Scientist: The surface our nanobody covers on this universal stress protein takes in a helix face and nearby loops rich in aromatic and acidic side chains.

The target is: MYQRILVPVDDSETSHRALDEAIKFAQDQRAKVRLISVVDLAQFSWGGTEFLDTADLQASLRDAGRKTLQEAQARLKALAVEAETQLVETWGGRVANLIVQEAASWQADIIVMGTHGWSGLDHLILGSVAEGVVRISDVPILMIRSRR

The starting nanobody, numbered sequentially rather than by an antibody scheme, is: QVQLVESGGGVVQTGDSLMLSCTVSGHLSNFSILGWFRQTPRKQREFVAAIFWGGPRGIYGNSVKGRFTVSRDNAKNMVYLRMNSLKPEDTAVYFCAVRPFSLLGGFSEPDFSYWGQGTQVTVSS

The predicted pose of the binder on its target:
């Protein structure tokens, strides 16, 4: 019986499908859900941004992450599933490590996630984040594929 | 996959204001970046302004900061560029562009994957 479900979200189609399955799973198990979005604040520290205020870029990235979490939480609330949200910020850290660390600190029983994120290389079986989570997770993972 | 159509260009006088619109069709994430670029003859496209689809903050090139405002309306699938205090130097073809999901790169022409056809803005002396 799984009672604490961690769901990473990134607003991709695969992520939306994973969220749909997580809702069904949470309803069946009467589980709590924690939604996380991982934002890498270092992504704009390299070339092509030297004419721009990096603080504004980082704030904008946080805004997008927060909106993603708010929208996901609203979907769960509309279906009577209670969810917490957490924006996970990193400065170049590996996303898979951060997901697994959040699962451990929140004592998740299972991670529900998509096989690919927005960068989705359709010819790969798993995206790099999903592959990393599978390799290092101490809890079961429910993987959701995108449709072709 | 994503289609963009600009509108609102025209001929105006120095000091006037003008608002450009960009209609977006296709699916965008909150992490997508909508940008405005402009091009004059003999020059590469210049970054003007950008906004995340998922947030309210505009990001501006130095030549337009304080005069131009970028905004978006997700419900209408629209991005806007309000241009105030226009100068002859602002005369250009203005393009709307999309970076559908960005982990690496900057705000240069190669960093954006989808482009509109452009709309002409001409500022008379």
């Amino acid at each position: 019986m799984y009672q604490r479900i961690l769901v990473p979200v990134d607003d991709s189609e695969t992520s939306h499908r994973a969220l749909d399955e997580a809702i069904k799973f949470a309803q069946d198990q009467r589980a709590k859900v924690r939604l996380i979005s991982v934002v890498d604040l270092a992504q704009f520290s390299w070339g092509g941004t030297e004419f721009l205020d990096t603080a504004d870029l980082q704030a904008s990235l946080r805004d997008a992450g927060r909106k993603t979490l708010q929208e996901a939480q609203a979907r769960l609330k509309a279906l009577a599933v209670e969810a917490e949200t957490q924006l996970v910020e990193t400065w170049g850290g590996r996303v898979a490590n951060l997901i697994v660390q959040e699962a451990a600190s929140w004592q998740a029983d299972i991670i529900v996630m998509g096989t690919h994120g927005w960068s989705g290389l359709d010819h790969l079986i798993l995206g790099s984040v999903a592959e990393g989570v599978v390799r290092i997770s101490d809890v079961p993972i429910l993987m959701i594929r995108s449709r072709r | 996959q994503v289609q963009l159509v600009e509108s609102g260009g025209g001929v105006v006088q120095t000091g006037d204001s003008l608002m450009l619109s960009c209609t977006v069709s296709g699916h965008l994430s909150n992490f997508s970046i909508l940008g405005w670029f402009r091009q004059t003859p003999r020059k590469q496209r210049e970054f003007v302004a950008a906004i995340f689809w998922g947030g309210p903050r505009g990001i501006y090139g130095n030549s337009v900061k304080g005069r131009f405002t970028v905004s978006r309306d997700n419900a209408k699938n629209m991005v806007y560029l309000r241009m105030n205090s226009l100068k002859p130097e602002d005369t250009a073809v203005y393009f709307c562009a999309v970076r559908p999901f960005s982990l690496l790169g900057g705000f240069s022409e190669p960093d954006f994957s989808y482009w509109g056809q452009g709309t002409q803005v001409t500022v008379s002396s």

Colleague: Its CDR1 lies near the target's Asp11, CDR2 lies along the helix bearing Asp63, and CDR3 reaches Phe44 and Trp118. Every structure and effect here is computed, with no experiment to confirm it.

Scientist: The opening round swaps the binder's Leu103 to Asn in CDR3. The leucine only grazes the target's Gln43. Would that disrupt binding?

Colleague: No, predicted binding improves, so this becomes the template, the design we build on. Asn103 also just grazes Gln43, while the binder's Phe52 gains the target's Ala64. A polar residue may suit a spot with so little burial.

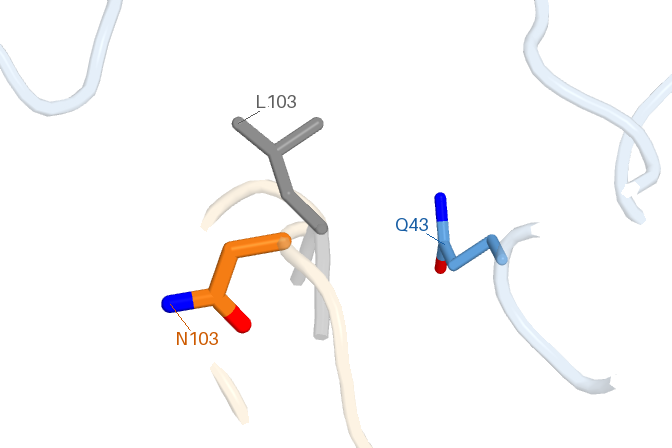
Leu103 to Asn near Gln43, with the old side chain gray, the new one orange and target residues blue. In every panel, a dashed line is a polar contact in that particular model; a bond that most other predictions lack is treated as absent in the text.

Scientist: Next come Ser29 to Thr in CDR1 and Phe112 to Tyr in CDR3. Ser29 brushes the target's Asp10 and Asp11, and Phe112 has no steady contact. Is this a poorer binder than the template?

Colleague: No, it is predicted to be better, and both swaps carry forward. Thr29 rests against Asp11, while Tyr112 makes no lasting contact. The pose shifts, bringing the binder's Ile33 and Phe37 onto the target's Trp46. Threonine's extra methyl may help, but neither swap can claim the credit alone.

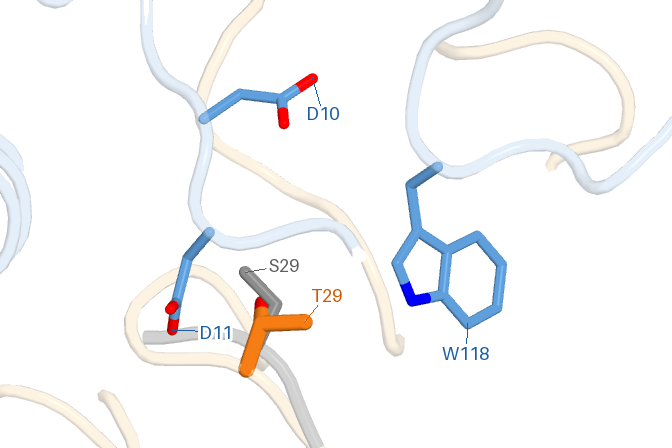
Ser29 to Thr, with the target's Asp10, Asp11 and Trp118.

Scientist: In CDR2, Arg57 lies against the target's Ala59 and Ser60 and forms a salt bridge with Asp63. Is Arg57 to Ile up, down or flat?

Colleague: Down, in the prediction. Ile57 keeps the packing and makes a backbone hydrogen bond with Ser60, but it cannot pair with Asp63. Losing that charge partner is the likely cost.

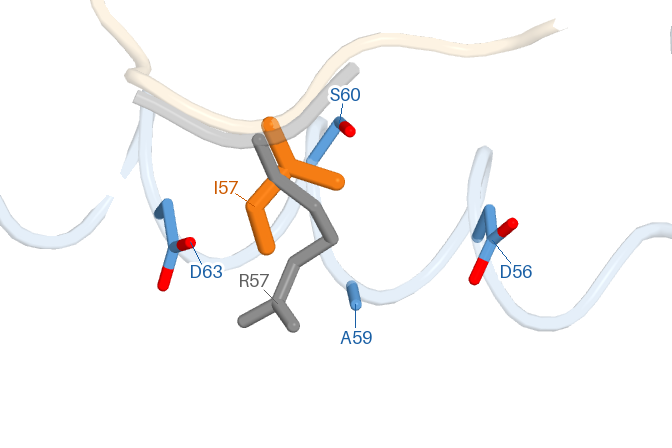
Arg57 to Ile, with the target's Ala59, Ser60 and Asp63.

Scientist: How does Arg57 to Ile compare with the template when joined by Ser113 to Asp? That CDR3 serine hydrogen-bonds to the target's Trp46.

Colleague: Its predicted affinity falls short. Asp113 keeps the bond to Trp46, but the salt bridge to Asp63 is gone again, and the aspartate apparently cannot compensate.

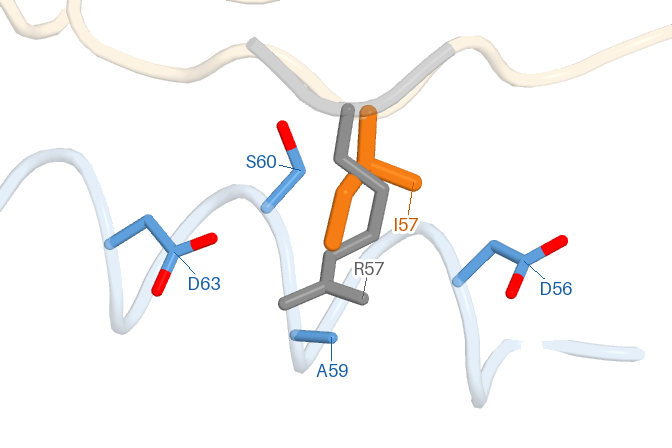
Arg57 to Ile, with the target's Asp56, Ala59, Ser60 and Asp63.

Scientist: Pro100 in CDR3 sits against the target's Trp118. Would Pro100 to Gly disrupt binding?

Colleague: Yes, modelled binding weakens. Gly100 has no steady contact, though the binder's Phe101 picks up the target's Leu61. The loop probably gives up proline's packing and stiffness for too little in return.

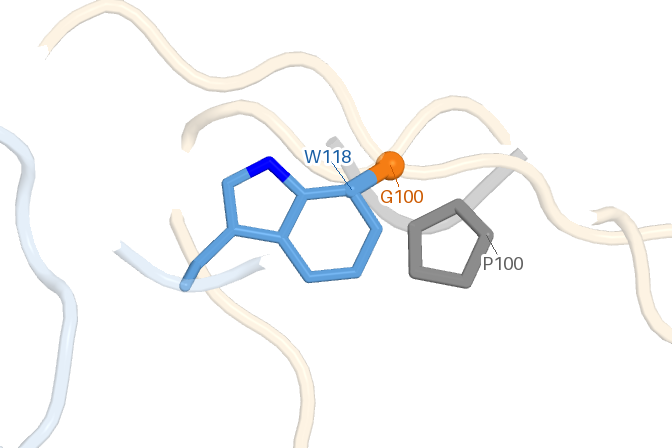
Pro100 to Gly beside the target's Trp118.

Scientist: Ile59 in CDR2 touches the target's Phe51, Asp56, Leu57 and Ser60. Does Ile59 to Leu make a poorer binder?

Colleague: No, an equivalent one by prediction, so the template stays. Leu59 holds Asp56 and Leu57 and lets go of the other two. Similar hydrophobic bulk seems to be enough.

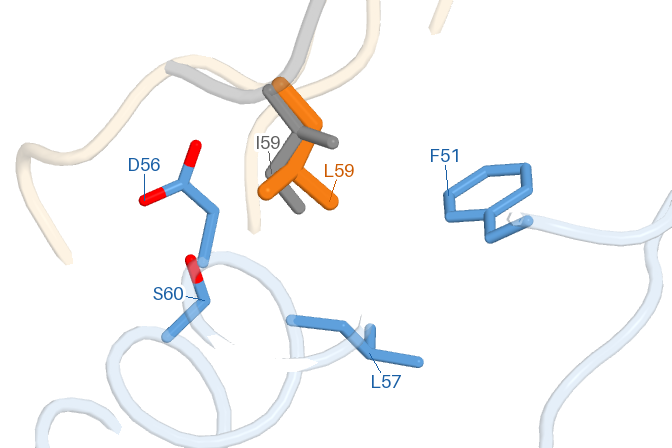
Ile59 to Leu, with the target's Phe51, Asp56, Leu57 and Ser60.

Scientist: Now the binder's Thr29 to His, where threonine rests on the target's Asp11. Up, down or flat?

Colleague: Predicted binding goes down. His29 still meets Asp11, so the contacts don't explain the drop. The ring may simply fit less well than a small branched side chain.

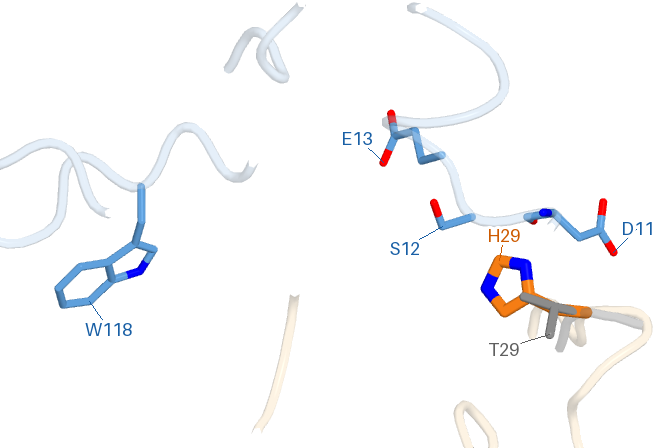
Thr29 to His, with the target's Asp11, Ser12, Glu13 and Trp118.

Scientist: This round pairs Arg57 to Ile with Phe101 to Gly. Besides the arginine's salt bridge, that involves a CDR3 ring lying against the target's Asp10 and Trp118. How does it compare?

Colleague: It is expected to bind less well than the template. Ile57 only skims Ser60 and Asp63, and Gly101 hardly reaches Trp118. Since the arginine swap already hurts by itself, we cannot blame the glycine.

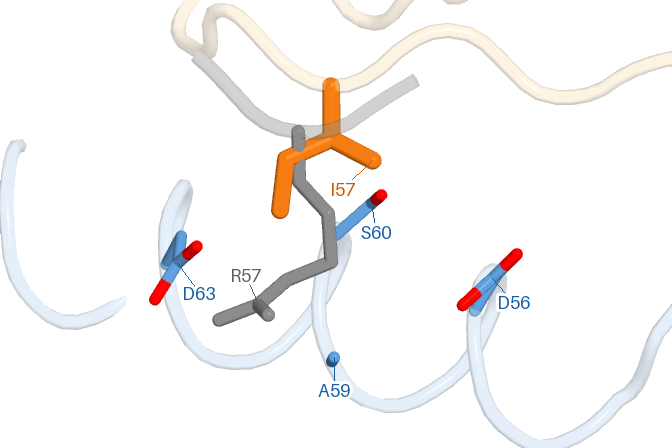
Arg57 to Ile, with the target's Ser60 and Asp63 and their neighbors.

Scientist: Would the binder's Ile59 to Phe disrupt binding, at that patch around the target's Phe51 and Leu57?

Colleague: No, modelled binding looks undisturbed, and we keep isoleucine. Phe59 contacts Phe51, Asp56 and Leu57. The patch appears to accept hydrophobic side chains of several shapes.

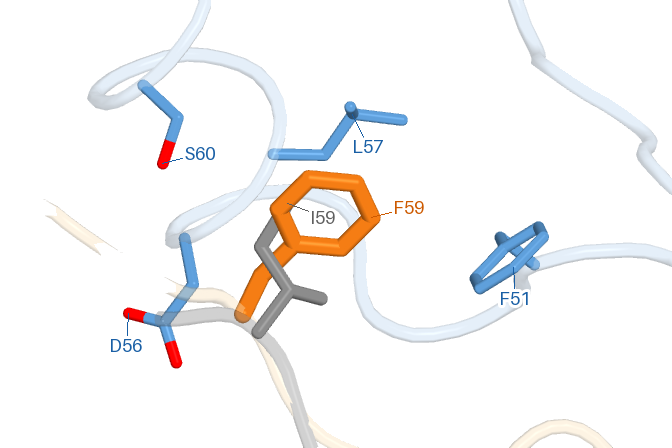
Ile59 to Phe, with the target's Phe51, Asp56, Leu57 and Ser60.

Scientist: Take Pro100 to Gly with Ser113 to Asp, the binder residues touching the target's Trp118 and Trp46 respectively. Is that a poorer binder?

Colleague: No, it is predicted to be about equal, and the template stands. Gly100 loses its contact and Asp113 keeps its hydrogen bond. The pose shifts, putting the binder's Leu104 on the target's Leu61 and its Phe107 on Pro8 and Val9. That new packing may offset the missing proline.

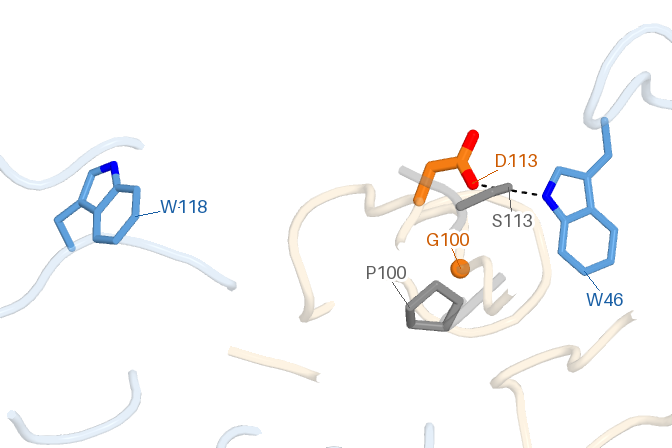
Ser113 to Asp and Pro100 to Gly, with the target's Trp46 and Trp118.

Scientist: Ala97, at the base of CDR3, sits against the target's Trp46. Is Ala97 to Ile up, down or flat?

Colleague: Down, as computed. Ile97 touches the same tryptophan and adds no new partner. I would infer that the ring leaves little room for a larger side chain.

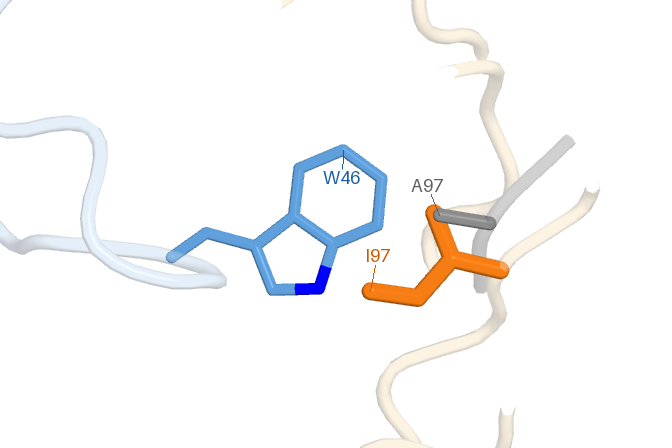
Ala97 to Ile beside the target's Trp46.

Scientist: Then Phe31 to Trp with Asn103 to Ala. Phe31 in CDR1 nestles among the target's Asp10, Val39, Leu61, Ala64, Gly65 and Thr68. In the current template, Asn103 hydrogen-bonds to the backbones of Val38 and Asp40. How does the pair compare?

Colleague: Its predicted affinity falls far short. Trp31 gains a hydrogen bond to the Asp10 backbone but loses Thr68. Ala103 loses both bonds and merely brushes Leu61. A crowded pocket, the lost bonds or both could be responsible.

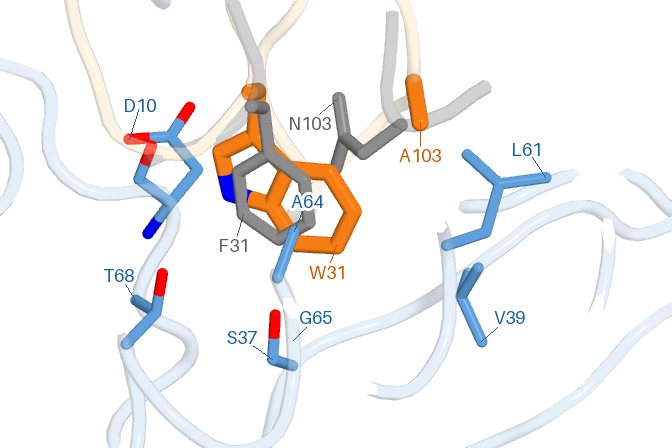
Phe31 to Trp and Asn103 to Ala, with target residues including Asp10, Val39, Leu61 and Thr68.

Scientist: Gly54 in CDR2 is just within reach of the target's Asp63, Ala64 and Lys67. Would Gly54 to Leu disrupt binding?

Colleague: Yes, the prediction worsens. Leu54 packs against all three, but the binder's Asn30 loses its packing on Lys67, and Phe31 loses Leu61 and Thr68. The added bulk seems to push CDR1 off its seat.

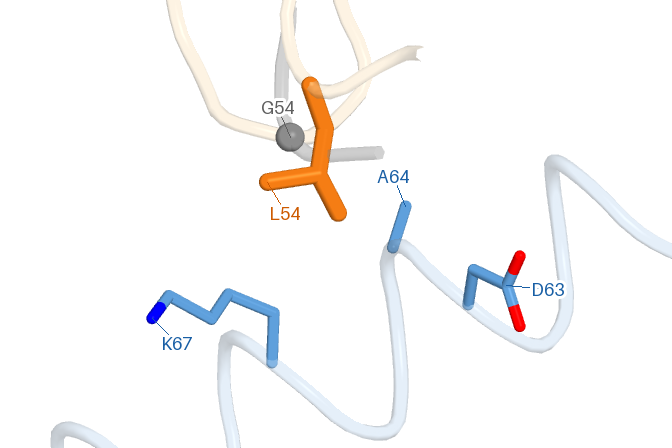
Gly54 to Leu, with the target's Asp63, Ala64 and Lys67.

Scientist: What about the binder's Thr29 to Ser with Ala97 to Ser, which rest on the target's Asp11 and Trp46 respectively? A poorer binder?

Colleague: Yes, far poorer by prediction. Both serines keep those contacts, and Ser97 gains a hydrogen bond to Trp46 while the binder's Ser113 loses its own. Removing threonine's methyl or placing a hydroxyl against the ring might cost something, but the contacts hardly explain so large a fall.

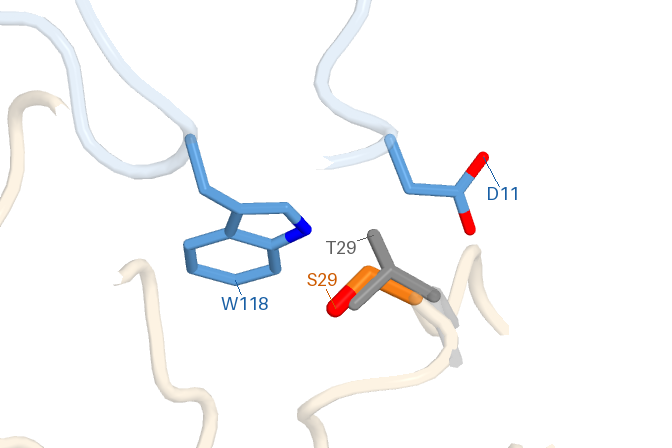
Thr29 to Ser, with the target's Asp11 and Trp118.

Scientist: The binder's Ile59 to Asp, again at the patch of the target's Phe51, Asp56, Leu57 and Ser60: up, down or flat?

Colleague: Sharply down in the model. Asp59 moves to Leu52 and Asp53, hydrogen-bonding to the latter's backbone. It abandons the old patch and sits near the negative charges of Asp53 and Asp56, so repulsion probably compounds the lost packing.

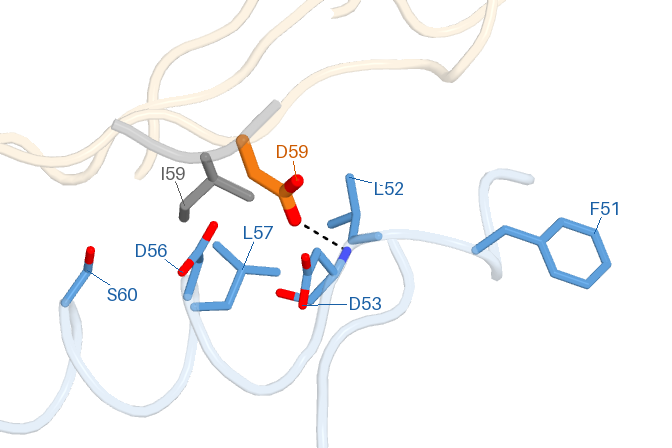
Ile59 to Asp, with target residues including Leu52, Asp53, Asp56 and Leu57.

Scientist: How does Pro100 to Gly with Phe101 to Gly compare? Both binder residues lie against the target's Trp118, and Phe101 also touches Asp10.

Colleague: It is predicted to outperform the template and replaces it. Neither glycine has a steady contact, but the pose shifts: the binder's Leu104 meets the target's Phe44, and its Phe107 reaches Pro8 and Val9. The hydrogen bonds to Val38 and Trp46 go. Two glycines may let CDR3 settle in a way that Gly100 alone does not.

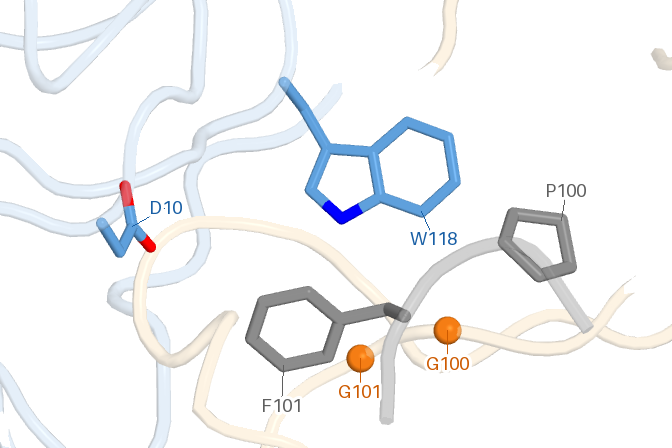
Pro100 to Gly and Phe101 to Gly, with the target's Asp10 and Trp118.

Scientist: Which design comes out best overall?

Colleague: That one, carrying Thr29, Gly100, Gly101, Asn103 and Tyr112. It is predicted to bind far better than the start, with a confidently modelled interface.

Its sequence is: QVQLVESGGGVVQTGDSLMLSCTVSGHLTNFSILGWFRQTPRKQREFVAAIFWGGPRGIYGNSVKGRFTVSRDNAKNMVYLRMNSLKPEDTAVYFCAVRGGSNLGGFSEPDYSYWGQGTQVTVSS

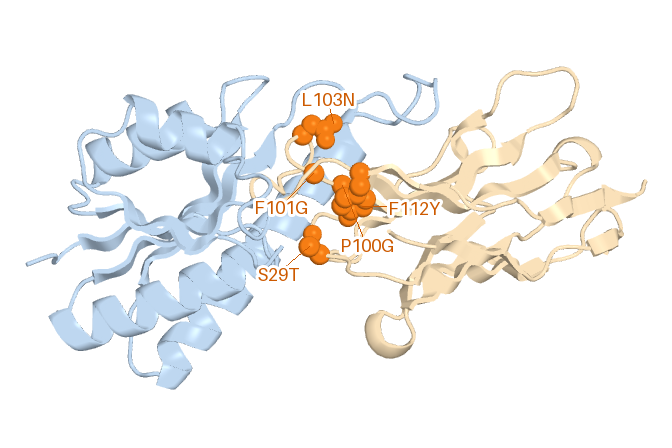
The final complex, with the target pale blue, the binder pale orange and side chains changed from the start as orange spheres.

Scientist: So what does this target want from a binder?

Colleague: In CDR1, the predictions favor threonine at 29 against the target's Asp11, Asn30 hydrogen-bonding to Asp11, Thr68 and Glu71, and Phe31 in the pocket by Val39 and Ala64. In CDR2, they favor glycine at 54, arginine at 57 for the target's Asp63, and a hydrophobic residue at 59 against Leu57.

In CDR3, they favor alanine at 97 beside the target's Trp46, asparagine at 103, and glycines together at 100 and 101. That loop's Phe107 then lies against the target's Pro8, Val9, Val95 and Val129, though, like Asn30, it is never swapped.

They argue against an acid at 59, bulk at 54 or 97, histidine at 29 and giving up the salt bridge at 57. They also caution against judging loop swaps singly, since one that hurts alone can belong to a better pair.